Substitutions in a minibinder against a bacterial DUF493 family protein

The surface covered by the binder on its target, a bacterial DUF493 family protein, comprised helical segments together with neighbouring strands and loops. The binder was a 92-residue miniprotein. All structures here were computed, and every statement about binding was inferred from them without experimental measurement.

Target sequence: MDAYVTFKNKLDEIHTWPSPYLFKFVIPSAKKGELLSLMPTGMVQERSSSNEKYVSISLTAQMDNSDEVVAVYKQVSKIEGIVTL

Starting binder sequence: SNPNEVDIPVEFRGRTYTVSVPRSWVGGDVERMRRLLQLFAKLVSPVDSSEEKGELKDVDEDLDSKIIRELRKEGIEPQLFVLLFMQAVNTQ

At the start, binder helix 3 supplied much of the interface, with L80, L83, L84 and Q87 lying against a patch that included target A3, Y4, T6, F7 and K10. Each variant was made from, and compared with, the best design so far, called the reference. Substitutions always refer to the binder.

1. Predicted affinity after S20T and Q79N stood far above that of the starting design. In strand 2, S20 had only grazed target T6 and K10, whereas threonine, with its extra methyl group, rested against K10. In helix 3, shortening glutamine to asparagine reduced contact with target S77. These modest changes did not readily explain so large a gain. Both substitutions were carried forward.

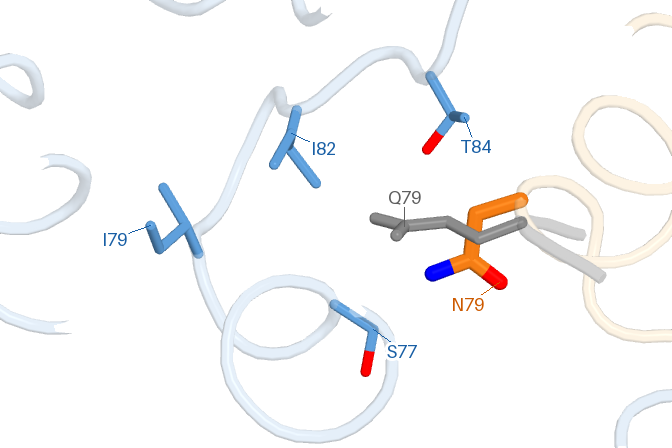
Q79N beside target S77, I79, I82 and T84, with the old side chain in gray, the new in orange and target residues in blue. Dashes in these pictures mark polar contacts in a single prediction; a bond that most other predictions lack is treated as absent in the text.

2. With D48L and I68R, the binder was predicted to hold the target more firmly. Neither original residue had made a lasting contact. L48 in helix 1 now lay against target L85, a nonpolar pairing, while R68 in helix 2 formed a hydrogen bond to the backbone of target I82. The binder also shifted, bringing its F40 against target V83 and its E51 into a salt bridge with target K24. Either substitution could have contributed, and this variant became the reference.

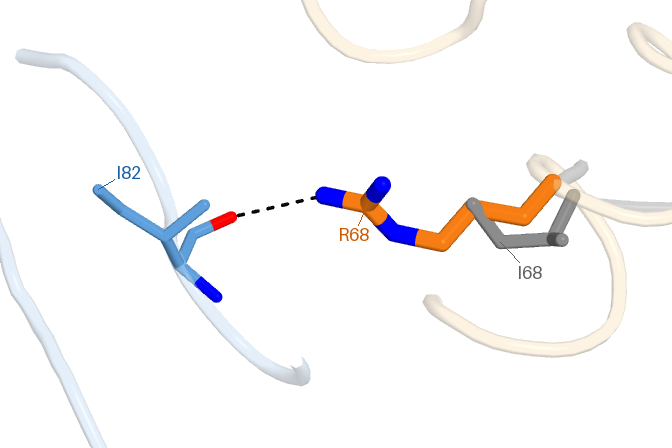
I68R near target I82, with the old binder superimposed on the new pose.

3. The L84F/Q87H variant's predicted affinity for the target was roughly maintained. In helix 3, F84 kept leucine's contacts with target T6 and F7 and added A3 and K10. H87 stayed against target F7 and K10 and reached I14, but lacked glutamine's hydrogen bond to the F7 backbone. Broader packing may have been offset by lost hydrogen bonding. The reference was unchanged.

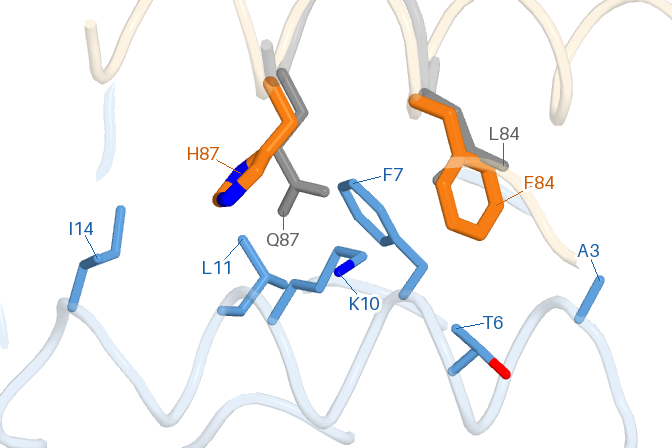
L84F and Q87H among target A3, T6, F7, K10 and I14.

4. Computed affinity after N4D, F40L, L48D and N90L fell far below that of the reference. Helix 1 lost the contacts of F40 with target V83 and of L48 with target L85. Position 4 had no stable contact before or after, and position 90 lost only a glancing one with target L85. The loss of nonpolar packing from helix 1 was the likeliest cause, although no substitution was tested alone. None was kept.

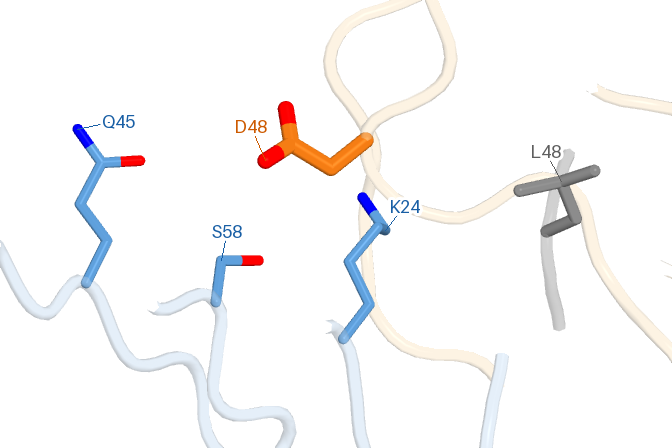
L48D with target K24, Q45 and S58, the old binder overlaid on the new pose.

5. With V47I, V82A, L84F and Q87H, the modelled binder held the target more firmly. I47 only brushed target V26, against which valine had packed, and A82 preserved the contact with target T84. F84 again added target K10, H87 again reached target I14, and binder E5 formed a salt bridge with target K10. Comparison with variant 3 implicated V47I, V82A or both, perhaps in concert with the new rings, but their contacts did not reveal why. All four entered the reference.

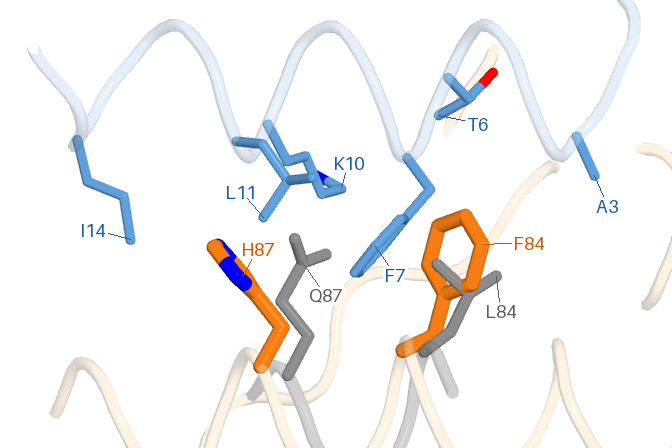
L84F and Q87H facing target T6, F7, K10, L11 and I14.

6. The E55S/N90D variant's computed affinity was essentially unchanged. Loop residue 55 merely skirted target R47 as either glutamate or serine, and residue 90 in helix 3 made no persistent contact in either form. Both sites were probably too peripheral for these changes of charge to matter. Neither substitution was retained.

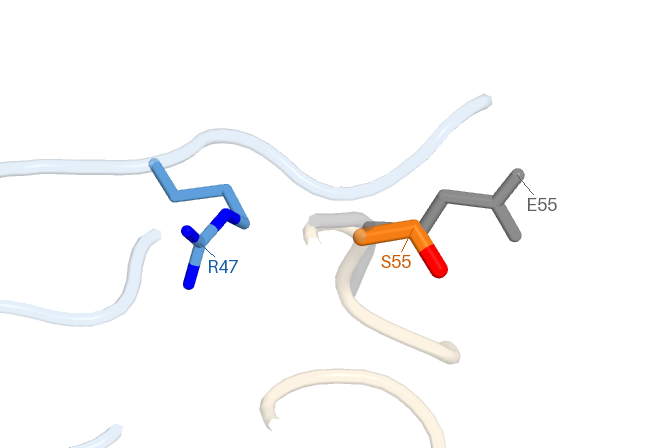
E55S beside target R47.

7. Predicted affinity after L83F and H87W stood below that of the reference. F83 kept target F7 and Y73 but exchanged T84 for L11. W87 kept target K10 and I14 and extended to L11 and H15, while leaving F7. The larger rings may have seated helix 3 less well despite reaching new residues, though their effects could not be separated. The pair was discarded.

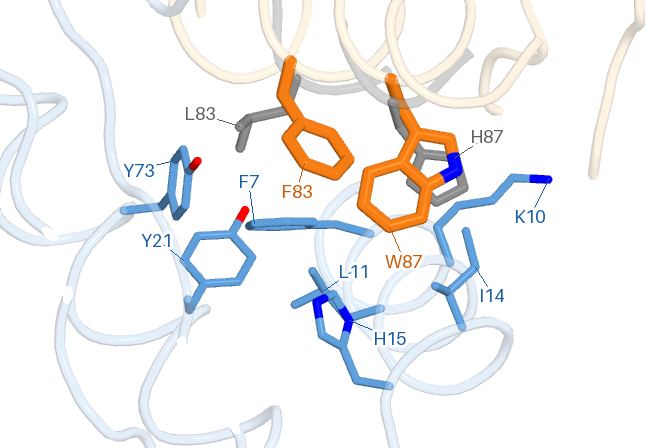
L83F and H87W among target F7, K10, L11, I14, H15 and Y73.

8. With I47L and L80K, the binder was expected to hold the target about as firmly. Residue 47 remained at the fringe of target V26. K80 gave up leucine's contact with target A3, stayed against Y4 and formed a salt bridge with D2. Binder E77 meanwhile lost its hydrogen bond and packing with target Y4, which may have cancelled any benefit from the new charge pair. The reference stayed in place.

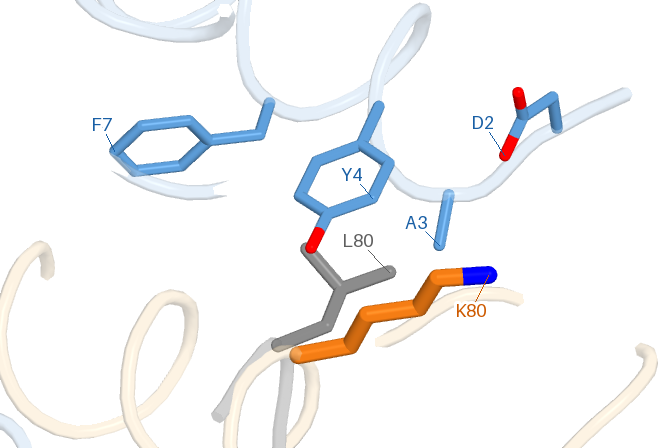
L80K near target D2, A3, Y4 and F7.

9. The I47H/E55Q/F84H/H87I variant's predicted affinity decreased sharply. H47 settled against target V26, Q55 met target S50, and I87 added target L11 to histidine's contacts. However, the smaller, more polar H84 retained only target T6, losing F7 and K10. Salt bridges also disappeared between binder E5 and target K10, and between binder E51 and target K24 and R47. These losses plausibly outweighed the added packing, but could not be assigned to one substitution. The set was dropped.

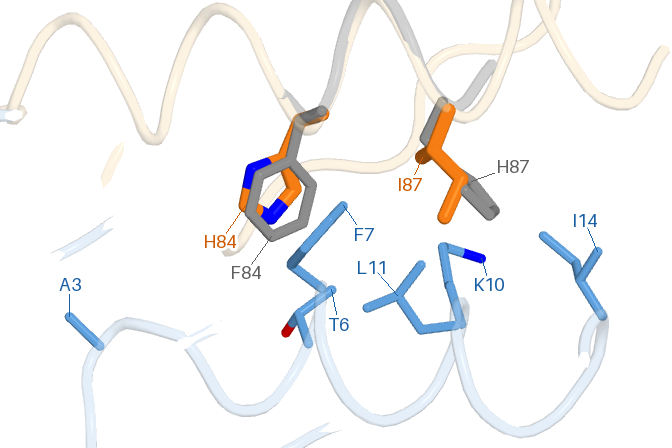
F84H and H87I alongside target T6, F7, K10, L11 and I14.

10. Modelled affinity after A82H and N90L stood about level with that of the reference. H82 kept alanine's contact with target T84, hydrogen-bonded to its backbone and reached target V83. L90, replacing an asparagine without stable contacts, lightly touched target L85, while binder L48 lost its packing on that residue. Gains and losses apparently balanced, and neither substitution was adopted.

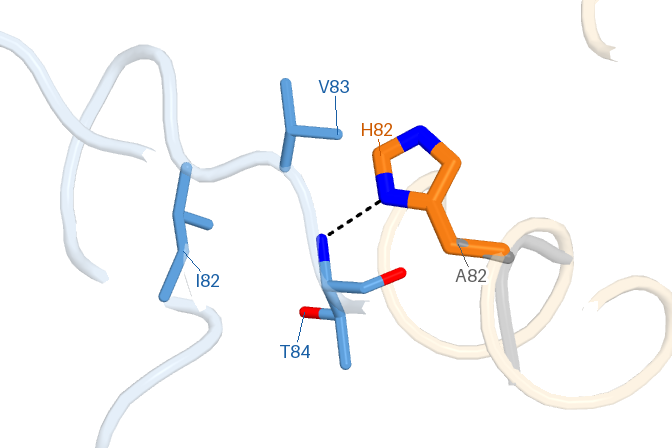
A82H beside target I82, V83 and T84.

11. With N79G and L80K, the binder was predicted to grip the target much as before. Glycine, having no side chain, gave up asparagine's contact with target S77 and hydrogen bond to target T84. K80 again paired with target D2, this time keeping both A3 and Y4, and binder E77 again let go of target Y4. Either N79 contributed little here or the lysine compensated for it. The reference was retained.

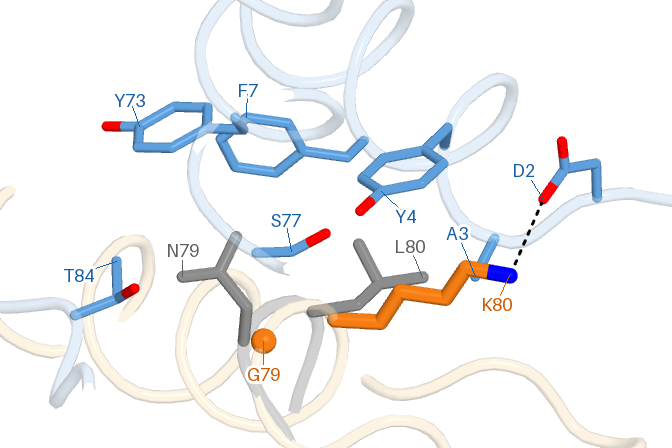
N79G and L80K with target D2, A3, Y4, S77 and T84.

12. The I67L/F84Y variant's modelled affinity was approximately maintained. Position 67 in helix 2 made no regular contact with either side chain. Y84 preserved phenylalanine's packing on target T6, F7 and K10, added A3, and hydrogen-bonded to the backbone of A3 and F7. A hydroxyl group must shed water to bond within an interface, which could explain the lack of net gain. Neither change was carried forward.

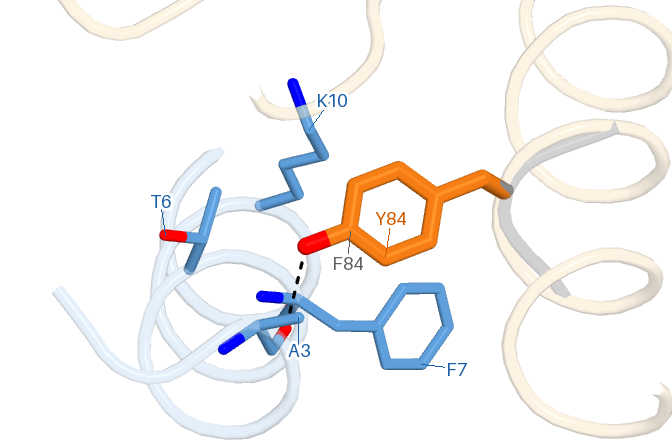
F84Y among target A3, T6, F7 and K10.

13. Computed affinity after E61N and R68E lay below that of the reference. E61 had formed a salt bridge with target K53 and had both hydrogen-bonded to and packed against target Y54, whereas the shorter, neutral asparagine scarcely reached Y54. E68 lost arginine's contact with target G81 and its bond to the backbone of target I82. Helix 2 thus lost attachments at both positions, and either loss might have accounted for the decline. The variant was set aside.

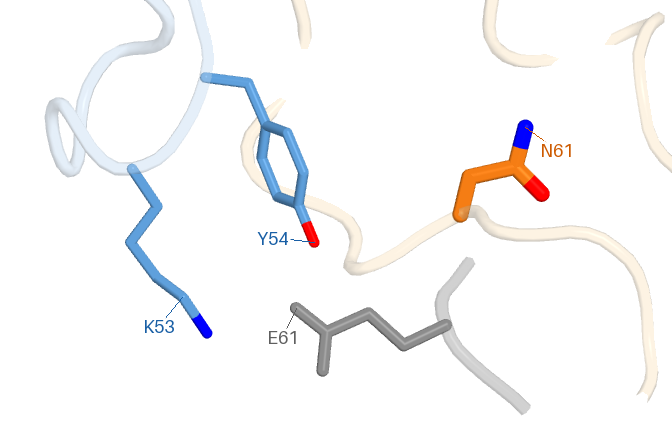
E61N next to target K53 and Y54.

14. With E61Q, R72K, N79Q and L83A, the modelled binder held the target about as firmly as the reference did. Q61 kept a hydrogen bond to target Y54 without the K53 salt bridge, and position 72 stayed out of contact. Q79 added hydrogen bonds to target Y4 and the Y73 backbone, while A83 still met target F7 and Y73 but not T84. The salt bridge and the leucine therefore seemed dispensable, unless the new bonds had compensated. The reference did not change.

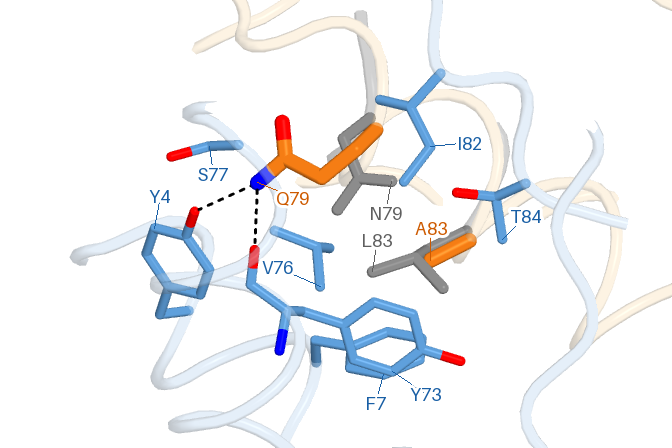
N79Q and L83A near target Y4, F7, Y73, S77 and T84.

15. The E55W/L56D/R68T/L83V variant's predicted affinity decreased. Loop residue L56 had nestled among target R47, S48, S49, Y54, V55 and S56, whereas the charged aspartate only grazed target S50. W55, replacing a peripheral glutamate, took over that surface, but binder E51 lost its salt bridge with target R47. T68 lost arginine's contacts with target G81 and I82, and V83 kept leucine's partners. The tryptophan apparently could not make up for the combined losses, and none of the four was kept.

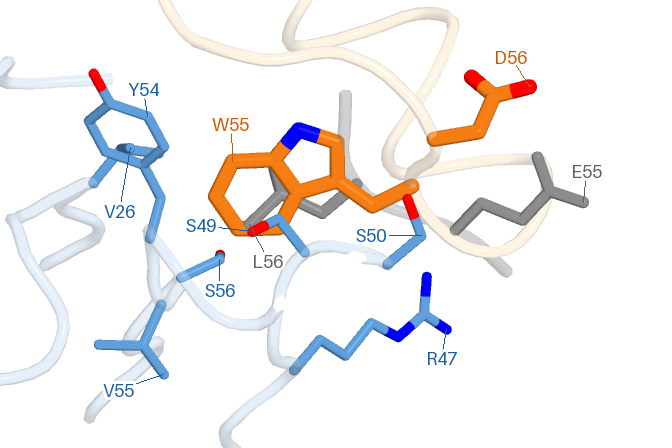
E55W and L56D with target V26, R47, S49, S50, Y54, V55 and S56.

16. Expected affinity after N79Q and F84Y stood roughly level with that of the reference. Q79 retained the contact with target S77 and a hydrogen bond to T84, and its extra length allowed a bond to the backbone of target Y73. Y84 again bonded to the backbone of target A3 and F7. As in variant 12, the added polar contacts may have done little more than replace bonds to water. Neither substitution was retained.

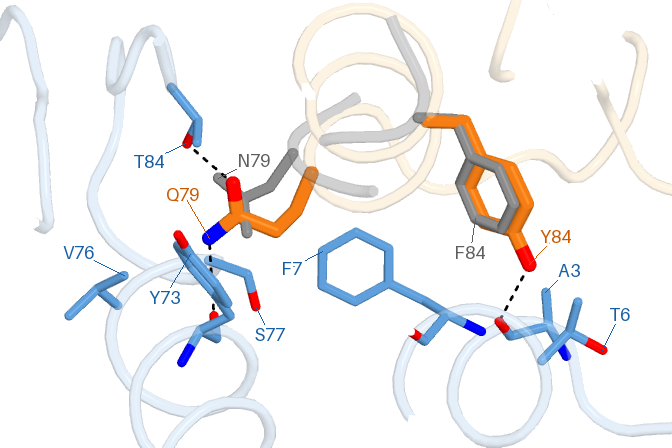
N79Q and F84Y beside target A3, T6, F7, Y73, S77 and T84.

The best design overall was variant 5, whose predicted affinity stood far above that of the start. It carried S20T, V47I, D48L, I68R, Q79N, V82A, L84F and Q87H, and its interface was modelled with confidence.

Final binder sequence: SNPNEVDIPVEFRGRTYTVTVPRSWVGGDVERMRRLLQLFAKLVSPILSSEEKGELKDVDEDLDSKIRRELRKEGIEPNLFALFFMHAVNTQ

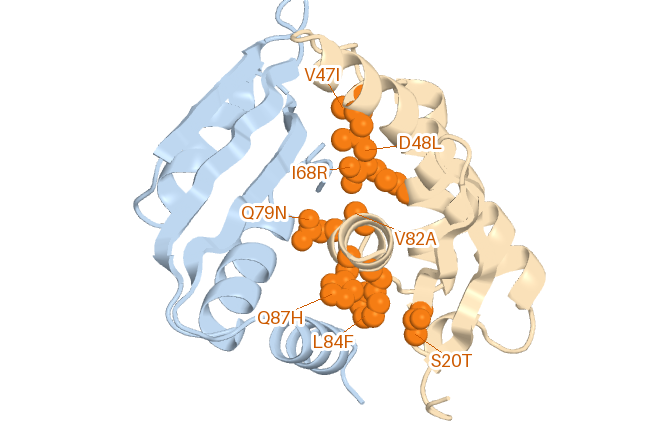
The whole final complex, with the target in pale blue, the binder in pale orange and side chains that differ from the start as orange spheres.

Against this target, the predictions favored a largely nonpolar face on binder helix 3, with L80, L83, F84 and H87 covering the region around target F7. Position 84 suited phenylalanine or tyrosine, while positions 79, 80 and 82 tolerated varied side chains. Elsewhere they favored leucine at binder position 48 against target L85, and leucine at 56 among target R47 to S49 and Y54 to S56. The preferred polar contacts joined binder R68 to the backbone of target I82, binder E51 to target K24 and R47, and binder E5 to target K10, with glutamate or glutamine at binder position 61 reaching target Y54.

The changes to avoid, each seen only in combination with others, were aspartate at binder position 48 or 56, a smaller residue at 40, replacement of R68, asparagine at 61, histidine at 84, and larger rings at 83 and 87 together. Overall, the predictions favored keeping all three binder helices and the loop around position 56 engaged, and gave little reward for extra hydrogen bonds or salt bridges from helix 3.